User: How can a small helical binder cover exposed hydrophobic side chains while satisfying the charges and backbone groups beside them? That is the problem at this site on a DUF3805 domain-containing protein from Eubacteriales.

Target: MSGQQFNNGILQVYVPSGWMLFYGIDSDGNASPQKIHIYKDAQTELDIFSKAGITIRFYGKDEIFFSVRALYDNVCDLKPFKCGKHLWNGYTCTSFGYPYTMLVAKAGKVTFQVMILTENGDHKISLDDEDVRAILASIEACT

Starting minibinder: MRLYEEILRAIDEAVEDHPDDLELAAFRERVRDGSPAAERVDSAAAIEAMRRFVDRVLARYRR

Computed backbone of the complex, before any changes:
């Protein structure tokens, strides 16, 4: 089959064939179920430094999302768009010389932040790629 | 591993010098997200890729 459905009890998302999903790490050194990376052609967590991919952060109903748009270079706003069940707002930017697409969606009382590293060396992905759109369309909160 | 720890220490020092820099703080989180592989992987090439990424970020703060 092509890809796999991921569900950790907080969020669910589709992981296309050839992509790898792994957790971010909290301040105590434990896996954080609210922060996940999905990177194309990745073999280990170290590939976040050499390849391109997507980071998803979940903010629950009691958590506050703060926009950090003002911190980045070369910010260009995107028109809001529907993908899957959510209306996404965002912008493109540069952070430390790396290009990103930054997206936010409110889903009822929760918030999804998506950060797409679109280029890293020879590795490139785009918001318009089928795999990227499939990942984005599949993001849902659990319970 | 010792090289990963040196890289993390360099980032921690930069964060200590720039405590209000939220972009740098987010980058430190990113480096920590690589820690499972960095503690397990015995590949100089993989660790070197991390070092190069980190050095590009820290160049902003080393002058």
């Amino acid at each position: 089959m092509s890809g796999q459905q991921f569900n950790n009890g907080i969020l669910q998302v589709y992981v296309p064939s050839g992509w790898m999903l792994f957790y971010g790490i909290d301040s105590d050194g434990n896996a954080s179920p609210q922060k996940i990376h999905i990177y194309k052609d990745a073999q280990t967590e170290l590939d976040i430094f050499s390849k391109a991919g997507i980071t998803i952060r979940f903010y629950g109903k009691d958590e506050i999302f703060f926009s950090v748009r003002a911190l980045y270079d070369n910010v260009c706003d995107l028109k809001p768009f529907k993908c899957g069940k959510h209306l996404w707002n965002g912008y493109t930017c540069t952070s430390f010389g790396y290009p990103y697409t930054m997206l936010v969606a409110k889903a009822g009382k929760v918030t999804f932040q998506v950060m797409i590293l679109t280029e890293n060396g020879d590795h490139k992905i785009s918001l318009d790629d089928e795999d990227v759109r499939a990942i984005l369309a599949s993001i849902e909160a659990c319970t | 591993m010792r090289l990963y720890e040196e890289i993390l220490r360099a980032i921690d020092e930069a964060v200590e010098d720039h405590p209000d820099d939220l972009e740098l703080a987010a980058f430190r989180e990113r480096v920590r997200d690589g820690s499972p592989a960095a503690e397990r992987v015995d590949s100089a090439a993989a660790i070197e890729a991390m070092r190069r990424f980190v050095d590009r970020v820290l160049a902003r703060y080393r002058r």

Model: It needs nonpolar surface against the former and well-placed polar partners for the latter. Here, binder helices 2 and 3 cover target L46, F49, F96 and Y98, while charged side chains on helix 2 reach target K35, H37, E45 and S95. All structures and binding effects here are predictions, with no binder made or tested. Each step applies swaps to the current lead, the best binder so far.

User: What happens with D33Y and V57A?

Model: Predicted affinity is much lower. On helix 2, binder D33 forms a salt bridge with target K35 and hydrogen bonds with target H37 and the I25 backbone. Tyrosine trades these for packing against target F22, E45, L46 and F49. On helix 3, the smaller A57 still touches target F96. Losing the polar network is a plausible cost, though the swaps are not separated.

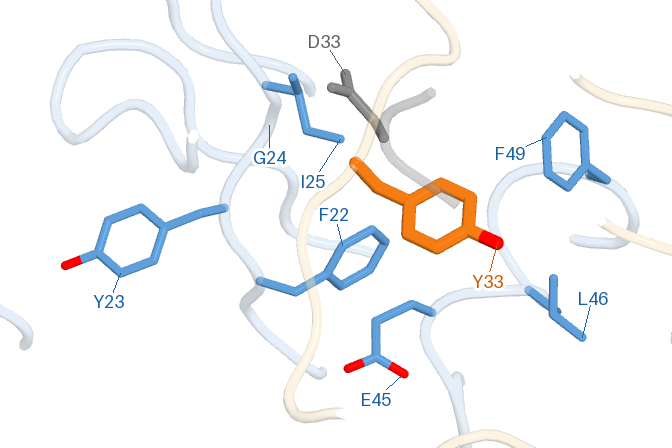
Binder D33Y, with the old side chain gray and the new one orange, is shown with target F22, I25, E45, L46 and F49 in blue. These views use one predicted model apiece and draw its polar contacts as dashes; the discussion ignores those that don't recur across predictions.

User: What about V31K and A49Q?

Model: They are predicted to impair binding severely. The binder sits differently, and position 31 on helix 2 leaves target F49 for F96. Position 49 on helix 3 goes from grazing target F49 and S50 to having no stable partner. A charged lysine may be a poor substitute for valine against an aromatic patch.

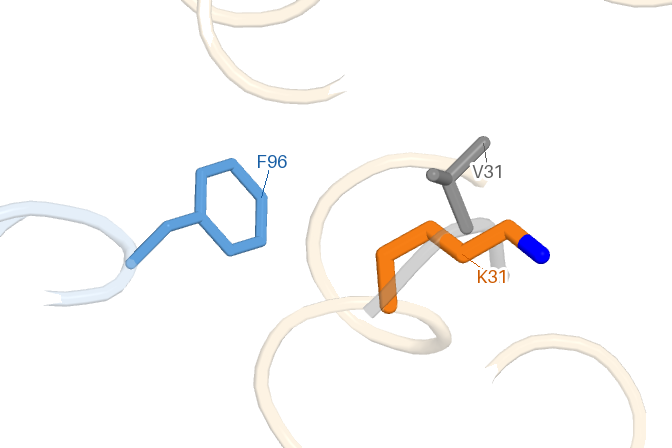
Binder V31K is shown with target F96, the old binder overlaid on the new pose.

User: And L22K with R56L?

Model: This pair is predicted to be very damaging. Beforehand, L22 on helix 2 only brushes target L71, while R56 on helix 3 lies against target G97 and Y98 and hydrogen bonds to the G97 backbone. Leucine's side chain cannot make that bond, but the variant has no reliable placement to confirm the cause.

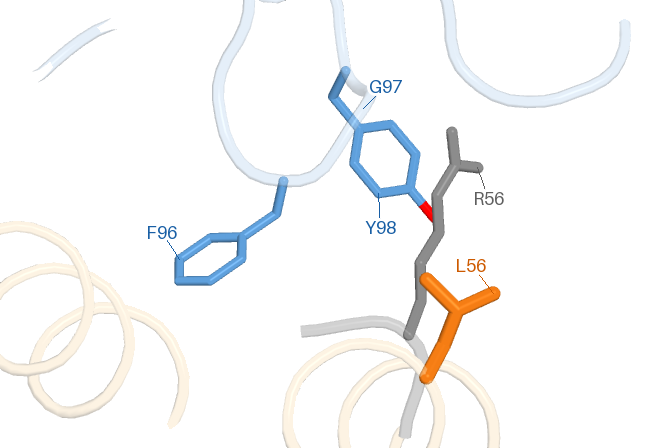
Binder R56L is shown with target F96, G97 and Y98.

User: How do E23D, R32I and F53L fare?

Model: Predicted affinity falls sharply, and the binding arrangement is uncertain. In the lead, E23 on helix 2 rests on target Y72 and F96 and hydrogen bonds to S95. Binder F53 on helix 3 meets target F49 and Y98, while binder R32 hardly reaches target I25. Shorter side chains at 23 and 53 may fall short of their partners.

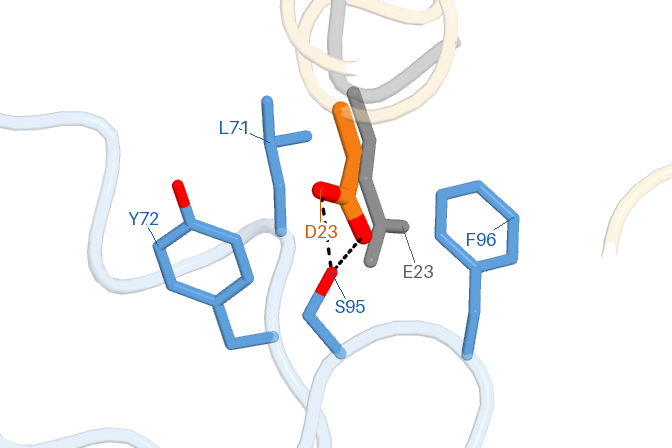
Binder E23D is shown with target L71, Y72, S95 and F96.

User: What follows from E23K, D33S and R60V?

Model: They are predicted to impair binding greatly, leaving no dependable model of the complex. The swaps remove the carboxylates facing target S95 and K35, and shorten a helix 3 side chain that lies on target F96. Any of these could contribute.

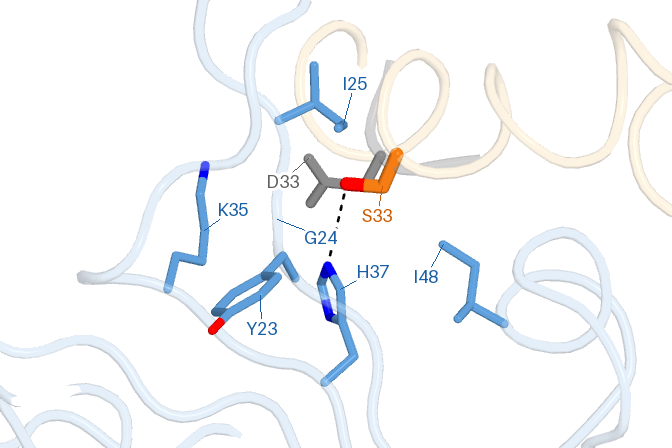
Binder D33S is shown with target G24, I25, K35 and H37.

User: What do R30F and F53M do?

Model: They are predicted to improve binding, and both enter the current lead. On helix 2, R30 only skims target I48, F49 and Y100, whereas F30 packs against I48 and F49. Binder M53 keeps its predecessor's partners, target F49 and Y98. Binder A38 and A49 gain packing, and binder R60 pairs with target D73, although binder E29 loses target K35. A phenyl ring probably suits this nonpolar patch better than a charged group, but flexible methionine may also help.

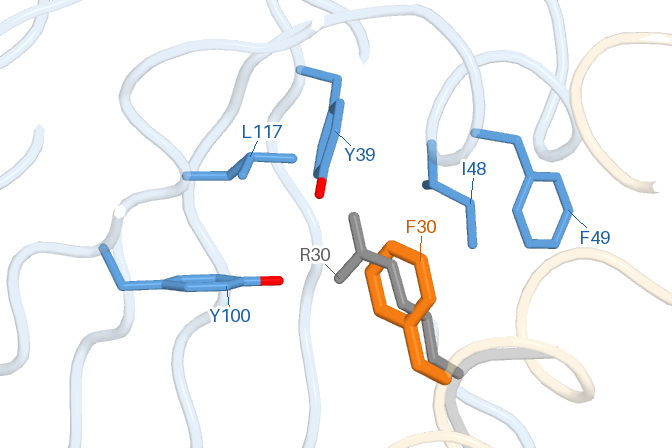
Binder R30F is shown with target Y39, I48, F49 and Y100.

User: What about E23M, D33I and V57W?

Model: Predicted affinity is far lower, and the new contacts cannot be trusted. Methionine and isoleucine cannot reproduce the acids' hydrogen bonds to target S95 and H37, while tryptophan may crowd target F96, where valine fits.

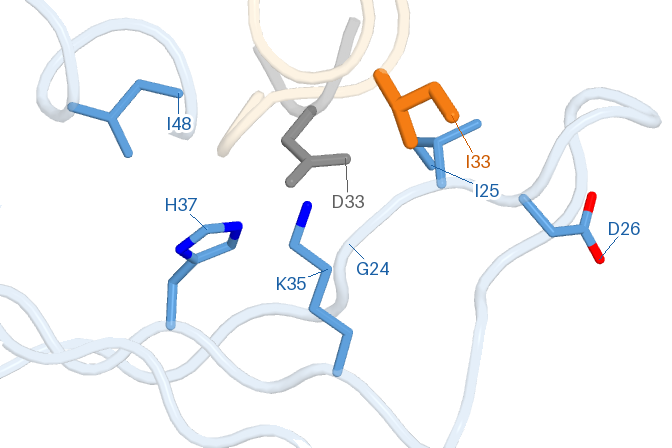
Binder D33I, overlaid on the earlier pose, is shown with target I25, K35 and H37.

User: And A37G with M50A?

Model: The step is predicted to be highly damaging, with no clear docking position. In the lead, A37 on helix 2 sits against target E45 and L46, and M50 on helix 3 covers target F49. Both swaps remove packing surface, and glycine may also loosen the helix.

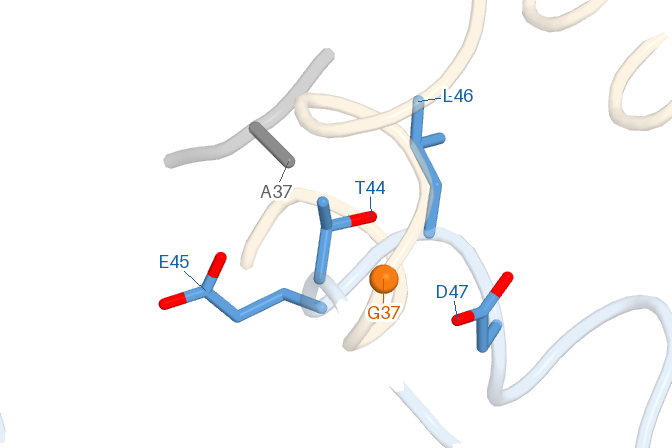
Binder A37G, overlaid on the earlier pose, is shown with target T44, E45, L46 and D47.

User: How do L22E and R56H fare?

Model: They are predicted to be advantageous and are carried forward. Binder E22 touches target L71, as leucine does in the preceding lead. Binder H56 stays against target Y98, but its hydrogen bond goes to the backbone of target F96 instead of G97. Binder F30 gains target H37, while some contacts disappear, including the bridge from binder R60 to target D73. Histidine may offer a compact way to combine packing and hydrogen bonding, though neither swap can take sole credit.

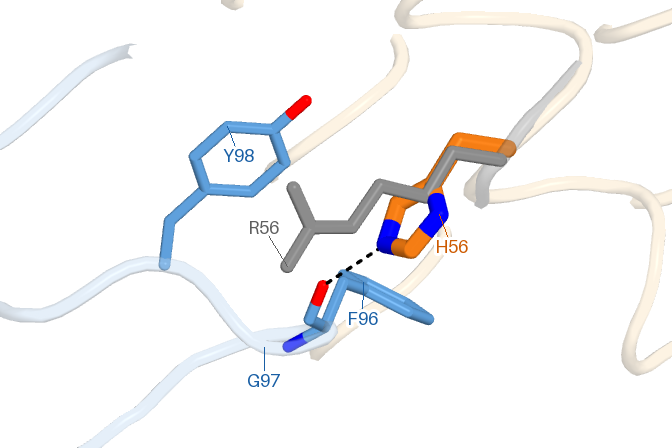
Binder R56H is shown with target F96, G97 and Y98.

User: What happens with R32Y, P36S and S43D?

Model: Predicted affinity is higher, so all three join the current lead. On helix 2, Y32 makes less contact with target I25 than arginine does, and S36 keeps target I25 but loses E45. In the binder's loop, D43 replaces an unengaged serine and approaches target D47, a normally unfavorable pairing of like charges.

Those contacts do not explain the gain, but nearby changes might. Binder G34 forms a backbone-to-backbone hydrogen bond with target L46, binder E29 regains target K35, and binder V41 meets target T44. Perhaps removing proline lets this stretch settle differently.

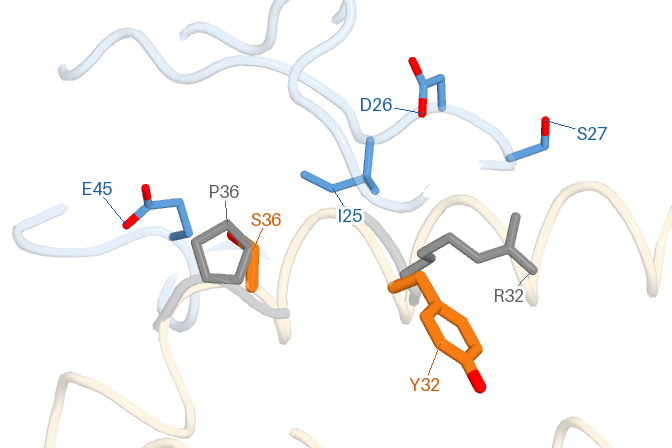
Binder P36S and R32Y are shown with target I25, D26, S27 and E45.

User: What about E22F and Y61F?

Model: They are predicted to be tolerated, with essentially no change, and the lead stays as it is. Binder position 22 still touches target L71, and position 61, late in helix 3, still touches target F96. This suggests that neither the charge at 22 nor the hydroxyl at 61 is essential.

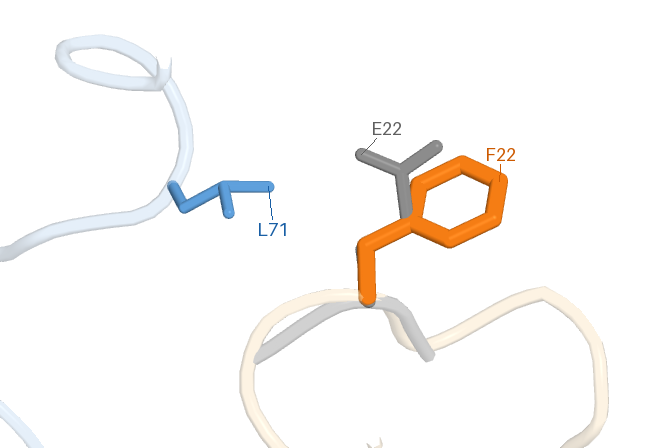
Binder E22F is shown with target L71.

User: And D33S, R40Q and M53Q?

Model: These are predicted to impair binding. Binder S33 preserves the hydrogen bonds to target H37 and the I25 backbone, but loses the salt bridge to K35. On helix 2, Q40 gives up arginine's bridge to target E45. Binder Q53 keeps target Y98 but leaves F49. Reduced charge pairing and nonpolar coverage probably outweigh the added packing of binder Y32 on target I25.

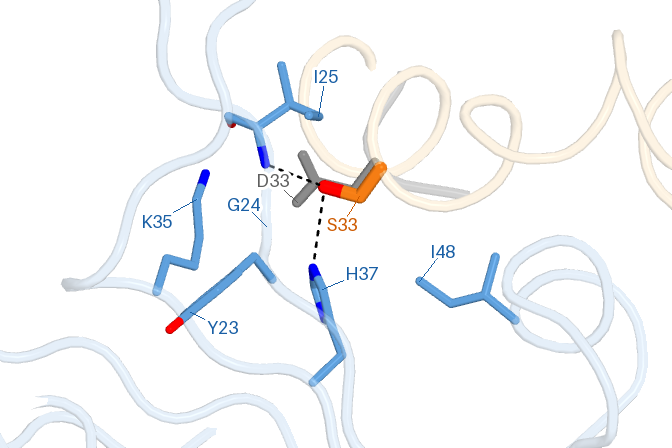
Binder D33S is shown with target G24, I25, K35 and H37.

User: What do I11L and F30R do?

Model: Predicted affinity drops steeply. Position 11 on helix 1 has no lasting target contact with either side chain. Binder R30 keeps target I48 and hydrogen bonds to Y100, but loses phenylalanine's packing on target F49. This fits the earlier suggestion that the patch prefers a phenyl ring, although I11L could affect the binder's own fold.

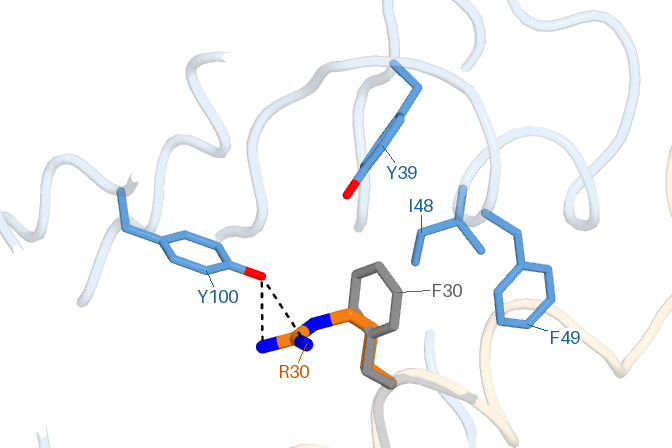
Binder F30R is shown with target Y39, I48, F49 and Y100.

User: How about E23M, L24E and F30I?

Model: The combination is predicted to be severely damaging, and the binder cannot be placed reliably. M23 lacks the carboxylate that bonds to target S95 and the F96 backbone. Next to it on helix 2, E24 puts charge where leucine touches target F96, and binder I30 offers a smaller, branched surface to target I48 and F49. Each is a possible cause.

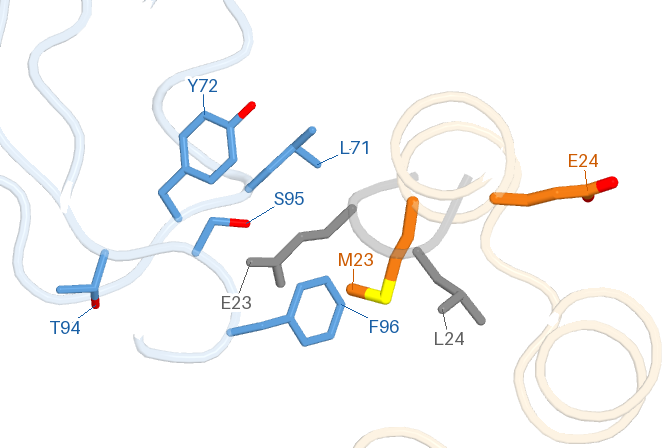
Binder E23M and L24E, overlaid on the earlier pose, are shown with target Y72, S95 and F96.

User: What happens with E22V and E23Y?

Model: Predicted affinity is lower. Binder position 22 shifts from target L71 to V68. Binder Y23 packs against target L71, Y72 and F96 and still bonds to S95, but loses the bond to the F96 backbone. Binder L24, F27 and Y61 all lose contact with target F96, suggesting that the larger ring may disturb the packing around it.

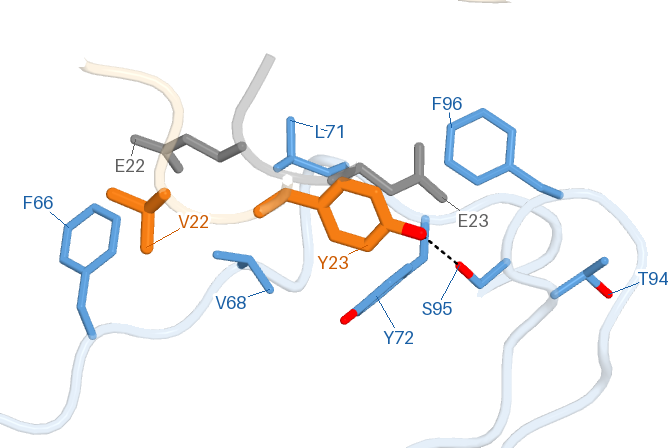
Binder E23Y and E22V are shown with target V68, L71, Y72, S95 and F96.

User: And D33N with V57K?

Model: They are predicted to impair binding strongly. Neutral N33 keeps a hydrogen bond to target H37, but loses the K35 salt bridge and bonds to the backbone of target Y23 instead of I25. Binder K57 stays on target F96 and adds a bond to S95, while binder E23 and L24 stop packing on that ring. The new hydrogen bonds apparently cannot offset the lost charge pairing and packing.

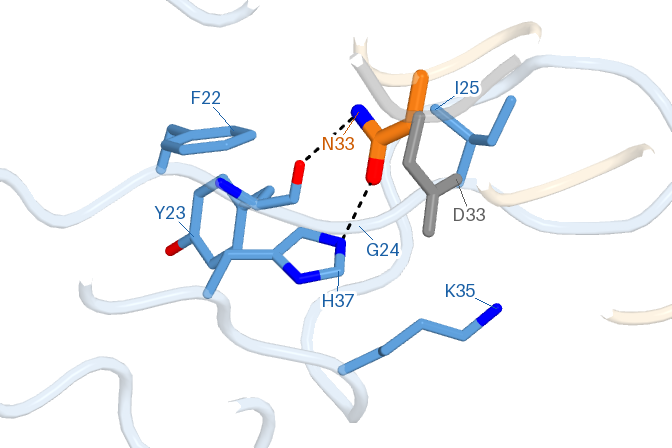
Binder D33N is shown with target Y23, G24, I25, K35 and H37.

User: What about F30W and A49F?

Model: Predicted affinity is much lower, with no trustworthy bound arrangement. In the lead, binder F30 and A49 both touch target F49, from helices 2 and 3 respectively. Enlarging both may overfill that space, though either swap alone might behave differently.

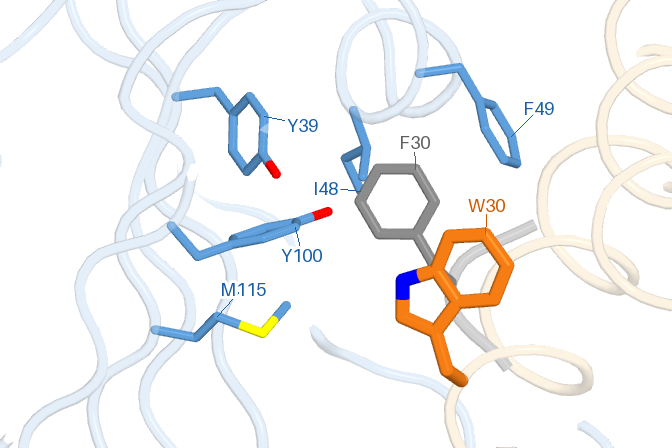
Binder F30W is shown with target Y39, I48, F49 and Y100.

User: How do E29P and M53F fare?

Model: They are predicted to be damaging. P29 loses glutamate's salt bridge to target K35 and may distort helix 2, since proline lacks a backbone amide hydrogen. Binder F53 retains methionine's contacts with target F49 and Y98, but binder F27 loses target F96 and binder A49 loses target F49. With proline present, this does not establish that methionine is preferable at 53.

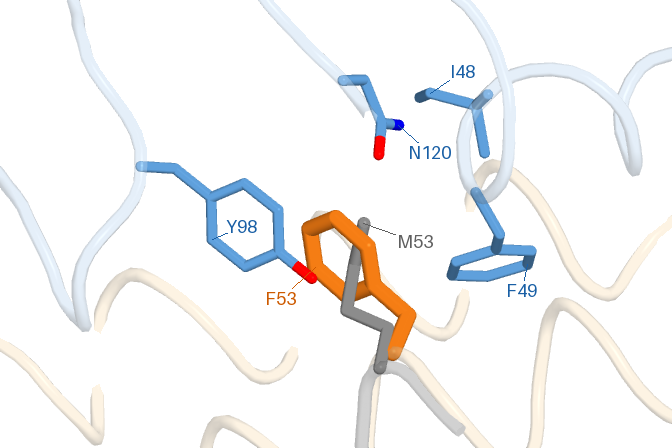
Binder M53F is shown with target I48, F49, Y98 and N120.

User: What do E23Q, S35F and Y61R do?

Model: They are predicted to impair binding greatly. Binder Q23 keeps target Y72, S95 and F96 as partners, but its backbone partner changes from target F96 to L71. On helix 2, F35 loses even serine's faint contact with target L46 and F49. Binder R61 only grazes target F96, binder F27 leaves it, and binder G34 loses its bond to target L46. The cost may be spread across both ends of the interface.

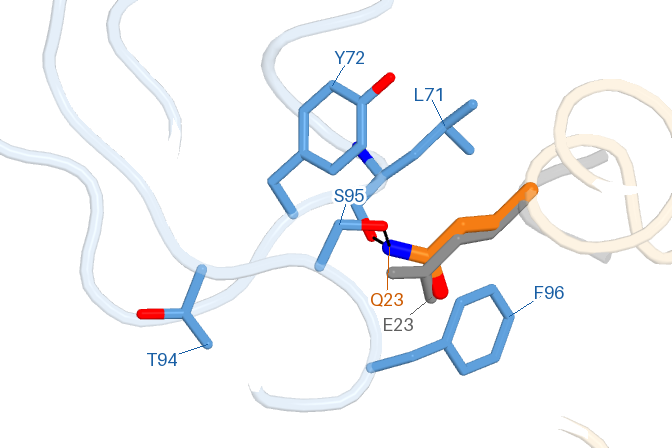
Binder E23Q is shown with target L71, Y72, S95 and F96.

User: Which design comes out best overall?

Model: It is the lead carrying L22E, R30F, R32Y, P36S, S43D, F53M and R56H. Its predicted affinity is far higher than that of the starting binder, and its interface is modelled with confidence.

Final minibinder: MRLYEEILRAIDEAVEDHPDDEELAAFREFVYDGSSAAERVDDAAAIEAMRRMVDHVLARYRR

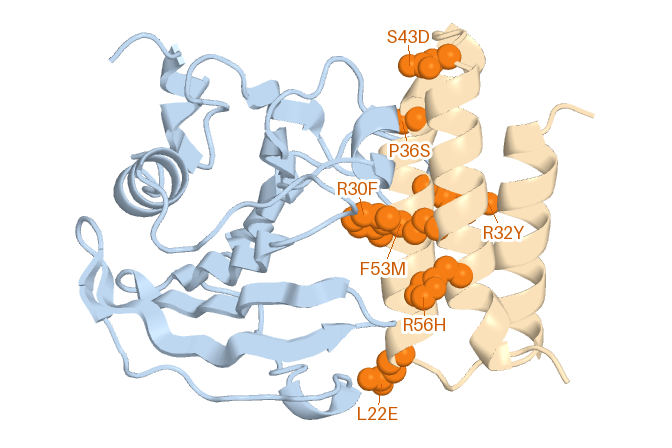
The final complex is shown with the target pale blue, the binder pale orange and the side chains that differ from the start as orange spheres.

User: What does this target want from a binder?

Model: The predictions favor fitted nonpolar packing bordered by specific polar contacts, though the grouped swaps make individual preferences inferences. At the center, they favor phenylalanine at binder position 30 against target I48 and F49, supported by binder V31, A49, M50 and M53. Binder A37, V41, A46 and I47 cover target L46, while binder L24, F27, V57, R60 and an aromatic ring at 61 surround target F96.

Among polar binder residues, they favor glutamate at 23 for target S95 and the F96 backbone, and aspartate at 33 for target K35, H37 and the I25 backbone. Binder E29 and R40 complement target K35 and E45. Histidine suits position 56, where it can both touch target Y98 and bond to nearby backbone, while position 22 appears more permissive.

The predictions disfavor combinations that replace the acids at 23 or 33, put charge at 24, 30, 31 or 57, trim 37 and 50, enlarge 30 and 49 together, or place proline at 29.